# Mutations in a minibinder against acyl carrier protein

The target was acyl carrier protein from Eubacteriales.

Target sequence: MNEKMERLLTILQDVNDEIDFAHERHMVDDGLIDSLELMKIIVALEEAYDVRIDAGEVEPENFNSAEAILALVNSCRKQV

Starting binder, 72 residues: SSSEEEKEQRRRILKFFAYLIGNPEDADEAWERFMERAKEELPPEYVEKLRKEKKDIIEVWRKRAERAERAQ

Every structure and every effect on binding described here was computed, and none was measured.

## Histidine in place of Leu14

The first mutant put histidine in place of binder Leu14, a helix 1 residue resting against target Leu38, Val58 and Pro60. Predicted binding was essentially unchanged, and the starting design remained the incumbent. Histidine kept those neighbours, reached target Val28 and Phe63, and hydrogen-bonded to the backbone of target Glu59. The cost of burying a polar ring, or the loss of binder salt bridges to target Glu47, may have cancelled these gains.

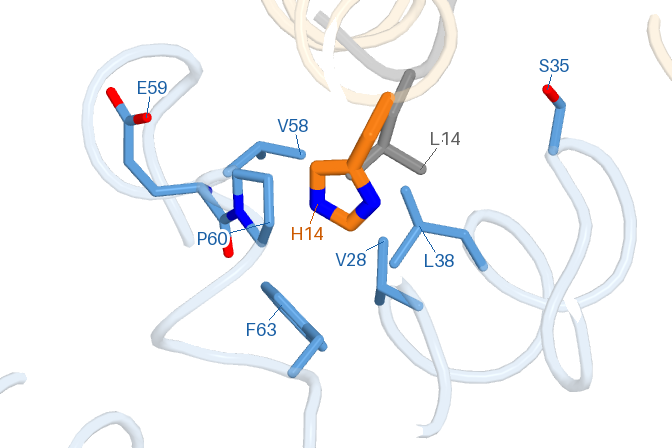
Histidine in place of binder Leu14 near target Leu38, Val58 and Pro60, with the old side chain gray, the new one orange and target residues blue. Only one of the repeated predictions is pictured each time, with dashes for its possible hydrogen bonds; the text counts only contacts that most of the models share.

## Tyrosine in place of Arg11

Binder Arg11 formed salt bridges with target Asp29 and Glu61 and leaned on Pro60. Tyrosine in its place was predicted to destabilize the complex severely. No reliable binding arrangement emerged, plausibly because a neutral ring could not replace a positive charge beside these acidic residues.

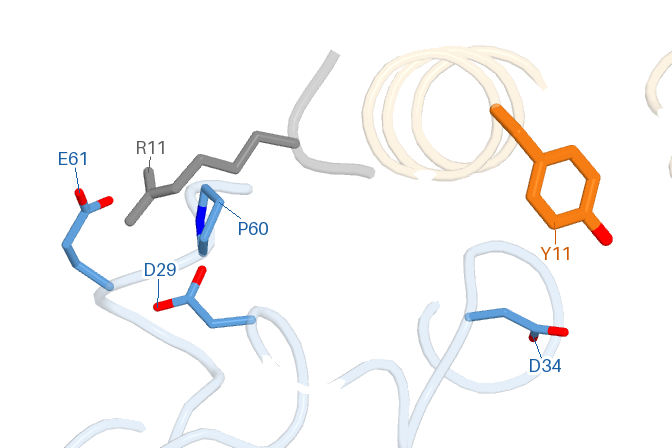
Tyrosine in place of binder Arg11, overlaid on the incumbent's pose near target Asp29, Pro60 and Glu61.

## Leucines in place of Ala18 and Val60

Leucine replaced both binder Ala18, which touched target Val58 from helix 1, and Val60, which touched target Met39 from helix 3. The calculation favored this mutant, and it became the incumbent. Binder Leu18 reached target Leu38, Val58, Glu59 and Pro60, while binder Leu60 spanned target Met39, Lys40 and Val43. The larger side chains probably covered the hydrophobic surface more fully, although their separate contributions were not resolved.

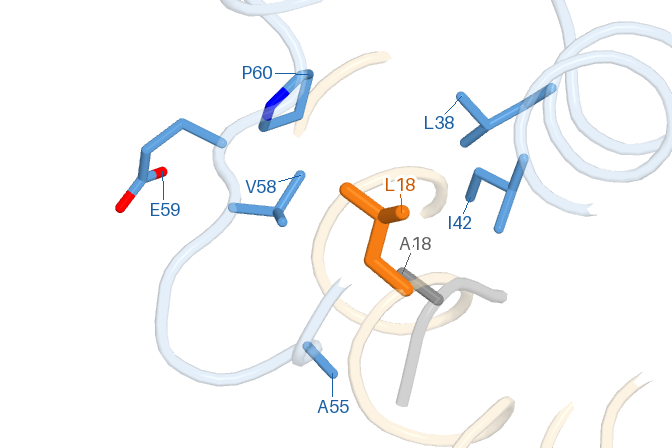
Leucine in place of binder Ala18, with target Leu38, Val58, Glu59 and Pro60.

## Glycine in place of Arg11

Glycine went in place of binder Arg11, which still paired with target Asp29. The result was a poorer predicted binder and was set aside. Glycine merely grazed target Pro60. As with tyrosine, the missing charge was a likely cause, and glycine's flexibility may also have loosened the helix.

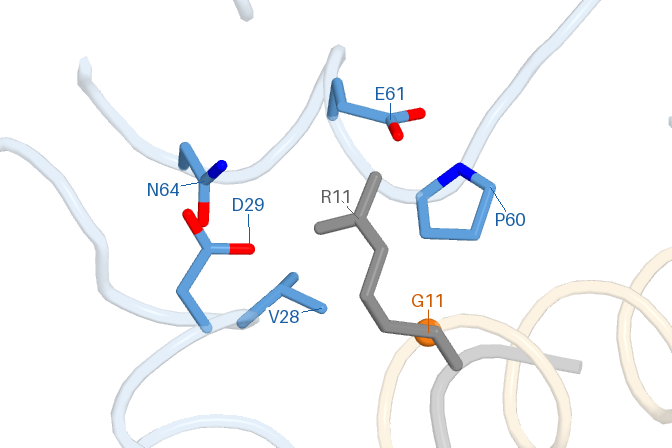
Glycine in place of binder Arg11, beside target Asp29, Pro60 and Glu61.

## Isoleucine in place of Leu60

Binder Leu60 lay across target Met39, Lys40 and Val43. Isoleucine in its place was disfavored, so leucine stayed. Of those partners the new residue kept only Met39, and contacts gained elsewhere did not compensate. Like the original valine, isoleucine branches next to the backbone, which suggested that shape mattered here beyond hydrophobicity alone.

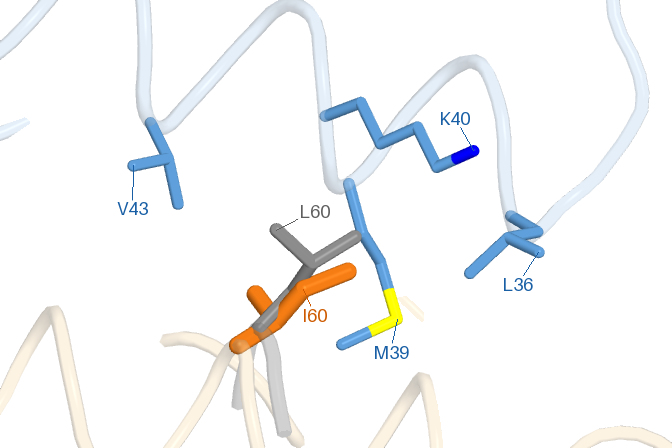
Isoleucine in place of binder Leu60, with target Met39, Lys40 and Val43.

## Arginine in place of Lys7, glutamine in place of Arg10, valine in place of Leu42

This mutant exchanged binder Lys7 for arginine, Arg10 for glutamine and Leu42 for valine. The first two had only brushed target Asp29 and Gly31, respectively, and the third sat in a loop without lasting target contact. Together the mutations were predicted to stabilize the complex, and all were carried forward.

The binder shifted on the target. Its Arg7 formed a salt bridge with target Asp29, its Gln10 hydrogen-bonded to the backbone of target Ile33, its Arg11 paired with target Glu59, and its Leu14 met target Leu38 and Ile42. Better charge pairing and packing could both have helped, but no single mutation could be credited.

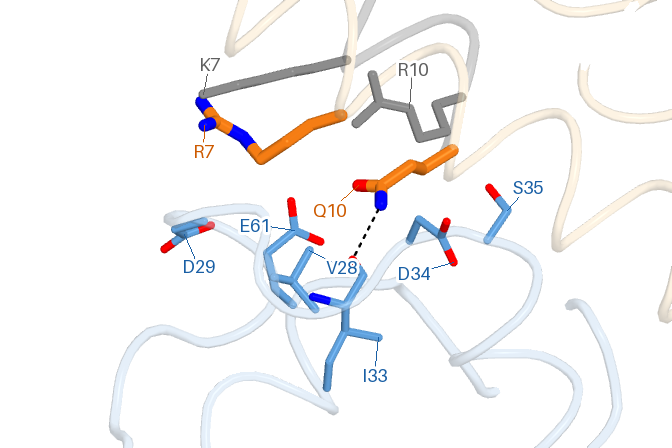
Arginine in place of binder Lys7 and glutamine in place of Arg10 near target Asp29 and Ile33, with the old binder laid onto the new pose.

## Serine in place of Ile13, lysine in place of Ile57

Serine replaced binder Ile13, which skimmed target Ser35 and Met39, and lysine replaced binder Ile57, which rested on that methionine. The calculation strongly disfavored the pair, and the incumbent stood. The mutant could not be placed with confidence. Polar side chains may have disrupted the hydrophobic surroundings of target Met39, or the binder's own core.

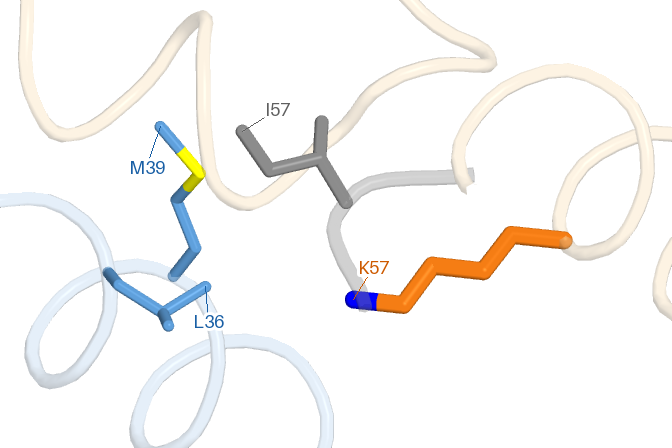
Lysine in place of binder Ile57, overlaid on the incumbent's pose near target Leu36 and Met39.

## Methionine in place of Leu18, aspartate in place of Arg64

Methionine went in place of binder Leu18, by then against target Ile42 and Ala55, and aspartate in place of binder Arg64. That arginine touched target Val43, paired with Glu46 and hydrogen-bonded to the Ile53 backbone, despite lying near target Arg52. This was a far poorer predicted binder and was dropped. Its position was uncertain, but a short acid facing target Glu46 seemed a likelier cause than the conservative methionine.

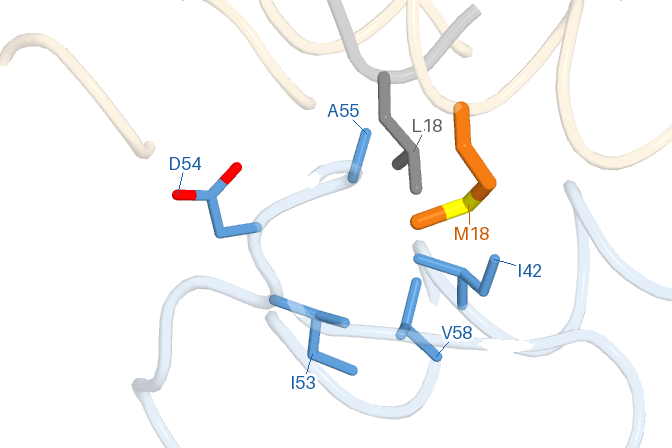
Methionine in place of binder Leu18, with target Ile42, Ala55 and Val58.

## Glutamate in place of Gln10, lysine in place of Arg70

Binder Gln10, hydrogen-bonded to the backbone of target Ile33, became glutamate, while binder Arg70, paired with target Glu47, became lysine. The mutations were predicted to destabilize the complex greatly, and neither was kept. Glutamate hydrogen-bonded to target Ser35, but lysine found no steady partner, and binder Arg67 also lost its bridge to target Glu47. Adding negative charge against so acidic a target may have cost more than the hydrogen bonding returned.

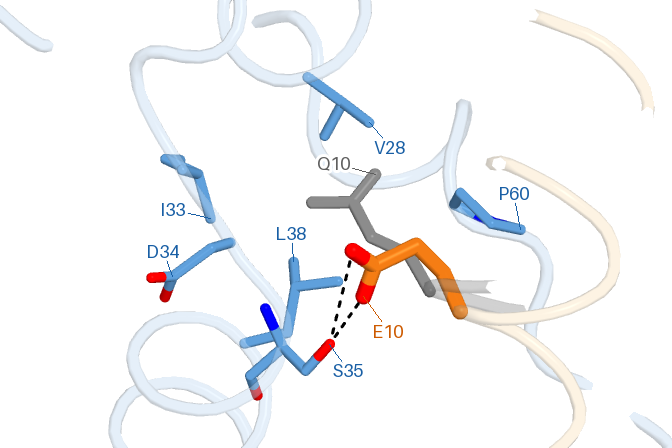
Glutamate in place of binder Gln10, beside target Ile33, Asp34 and Ser35.

## Tryptophan in place of Phe34

Binder Phe34, on helix 2, made only glancing contact with target Met39. Tryptophan in its place was heavily disfavored and discarded. It made no lasting target contact, while binder Tyr46 lost its hydrogen bond to target Ser35 and the salt bridges to target Glu47 disappeared. Such indirect losses suggested that the larger ring disturbed the packing of the binder's helices.

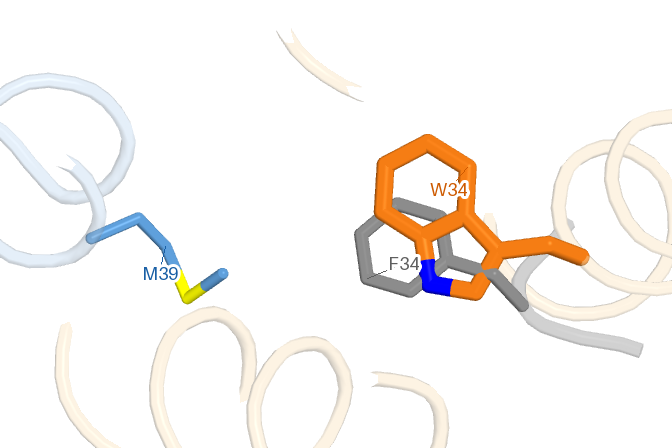
Tryptophan in place of binder Phe34, with target Met39.

## Methionine in place of Phe34

Methionine was then tried in place of the same binder Phe34 at the fringe of target Met39. It too gave a much poorer predicted binder, so phenylalanine remained. Methionine did not engage the target, the pose moved, and binder Leu14 and Leu18 both came off target Ile42. Direct contacts explained neither result at this position; phenylalanine probably supported the binder's shape.

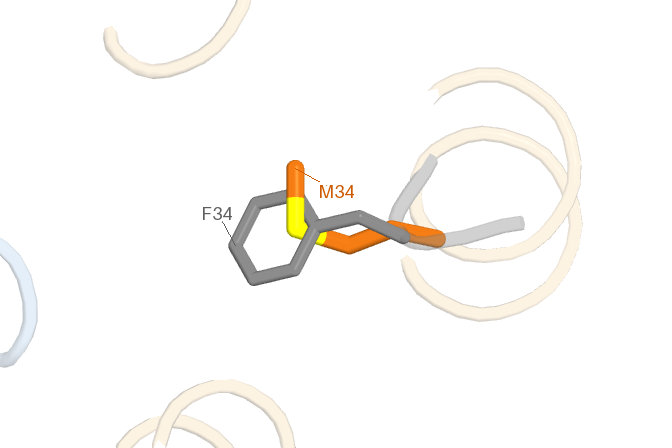
Methionine in place of binder Phe34, with the old binder laid onto the new pose.

## Isoleucine in place of Glu53, tyrosines in place of Arg64 and Arg70

Isoleucine replaced binder Glu53, which touched target Leu36 near the like-charged Asp34. Tyrosines replaced binder Arg64 and Arg70, the partners of target Glu46 and Glu47. The calculation strongly disfavored the combination, leaving the incumbent unchanged. There was no dependable pose to inspect, though removing both arginines from an acidic stretch was a plausible cause.

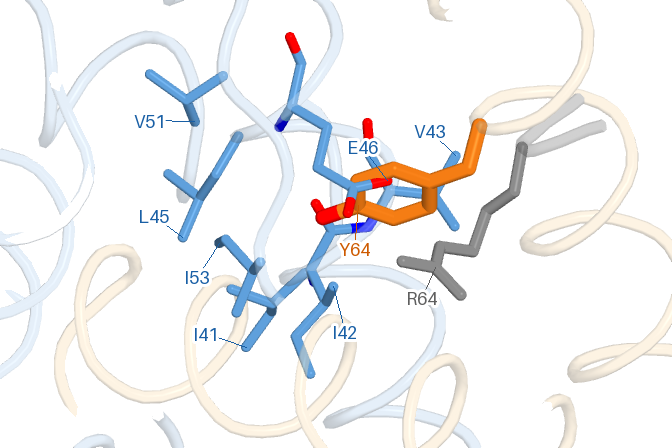
Tyrosine in place of binder Arg64, overlaid on the incumbent's pose near target Val43, Glu46 and Ile53.

## Leucine in place of Gln10

Leucine went in place of binder Gln10, the hydrogen-bond partner of the target's Ile33 backbone. This mutant was a better predicted binder and became the incumbent. Leucine settled against target Ser35 and Leu38, and binder Lys49 gained a hydrogen bond to that serine. Nonpolar packing apparently suited this spot better than glutamine's polar contact. The gain came despite lost salt bridges from binder Arg11 and Arg70 to target Glu61 and Glu47, respectively, so neither bridge appeared essential.

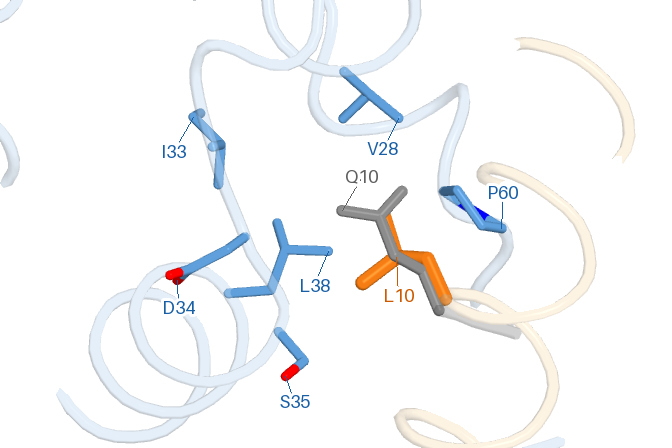
Leucine in place of binder Gln10, with target Ile33, Ser35 and Leu38.

## Valine in place of Lys15, tryptophan in place of Leu60, glutamate in place of Ala68

Valine replaced binder Lys15, which paired with target Glu59 and hydrogen-bonded to the backbones of Ala55 and Val58. Tryptophan replaced binder Leu60 over target Met39, Lys40 and Val43, and glutamate replaced binder Ala68, just within reach of target Arg52. These mutations were predicted to destabilize the complex sharply and were not retained. No trustworthy placement emerged. Losing lysine's polar network or crowding the interface with tryptophan could each have been responsible.

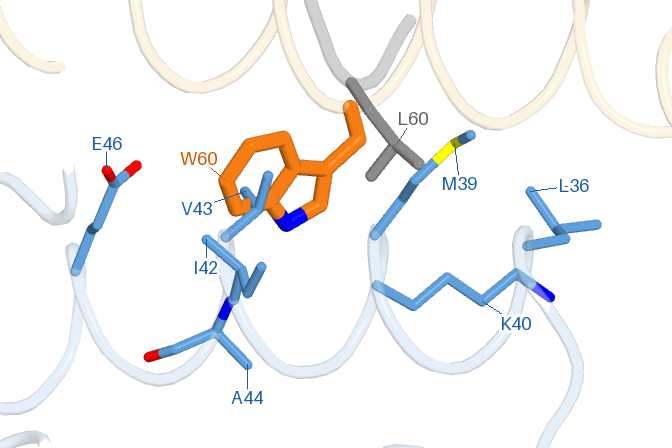
Tryptophan in place of binder Leu60, overlaid on the incumbent's pose near target Met39, Lys40 and Val43.

## Proline in place of Arg11, glutamate in place of Leu60, isoleucine in place of Arg64

Binder Arg11, against target Glu59 and Pro60, became proline. Binder Leu60, on the target's Met39 patch, became glutamate, and binder Arg64, paired with target Glu46, became isoleucine. The mutant was a far poorer predicted binder than the incumbent, which stayed. Its contacts could not be assigned, but each mutation was suspect: proline distorts helices, glutamate is costly to bury, and isoleucine cannot form a salt bridge.

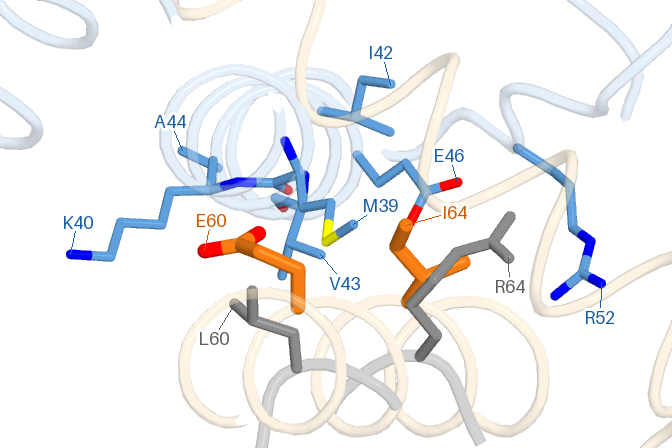
Glutamate in place of binder Leu60 and isoleucine in place of Arg64, overlaid on the incumbent's pose near target Met39, Val43 and Glu46.

## Isoleucine in place of Glu53, methionine in place of Leu60

Isoleucine went in place of binder Glu53, beside target Asp34 and Leu36, and methionine in place of binder Leu60, over target Met39, Lys40 and Val43. The pair was strongly disfavored and was dropped. With no credible pose, contacts offered no explanation. Removing a like charge near target Asp34 might have been expected to help, yet both mutants carrying this isoleucine fared badly, although it was never tested alone.

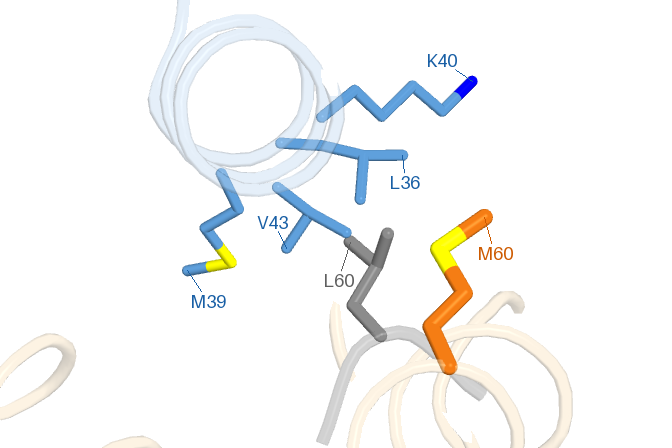
Methionine in place of binder Leu60, overlaid on the incumbent's pose near target Leu36, Met39 and Val43.

## The final design

The best design overall was the last incumbent: SSSEEEREQLRRILKFFLYLIGNPEDADEAWERFMERAKEEVPPEYVEKLRKEKKDIIELWRKRAERAERAQ

It differed from the start by Arg7, Leu10, Leu18, Val42 and Leu60, and was a far better predicted binder, with a confidently modelled interface.

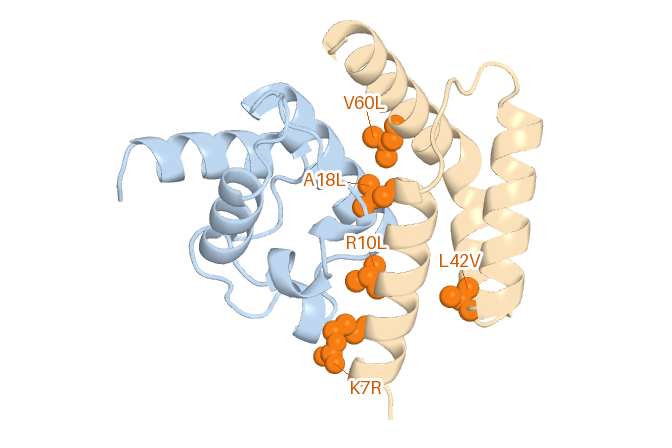
The final complex, with the target pale blue, the binder pale orange and side chains that differ from the start as orange spheres.

## What this target wants from a binder

The predictions favored a hydrophobic centre supplied by helices 1 and 3. Binder Leu10, Leu14 and Leu18 together covered target Leu38, Ile42, Ala55 and Val58, while binder Phe17, Ile57 and Leu60 gathered around target Met39. Single mutations supported leucine over glutamine at binder position 10 and over isoleucine at 60; position 14 tolerated histidine in the starting design.

Around that centre, the predictions favored long, positive side chains: binder Arg7 facing target Asp29 and Glu61, binder Arg11 and Lys15 facing target Glu59, and binder Arg64 and Arg67 facing target Glu46, Glu47 and Asp50.

The clearest things to avoid in the binder were replacing Arg11 or Phe34, even though the latter scarcely reached the target. Less certainly, because the mutations came in groups, the calculation also disfavored losing Lys15 or Arg64, putting isoleucine at 53, and introducing glutamate at 10 or 60 or lysine at 57, within the hydrophobic centre.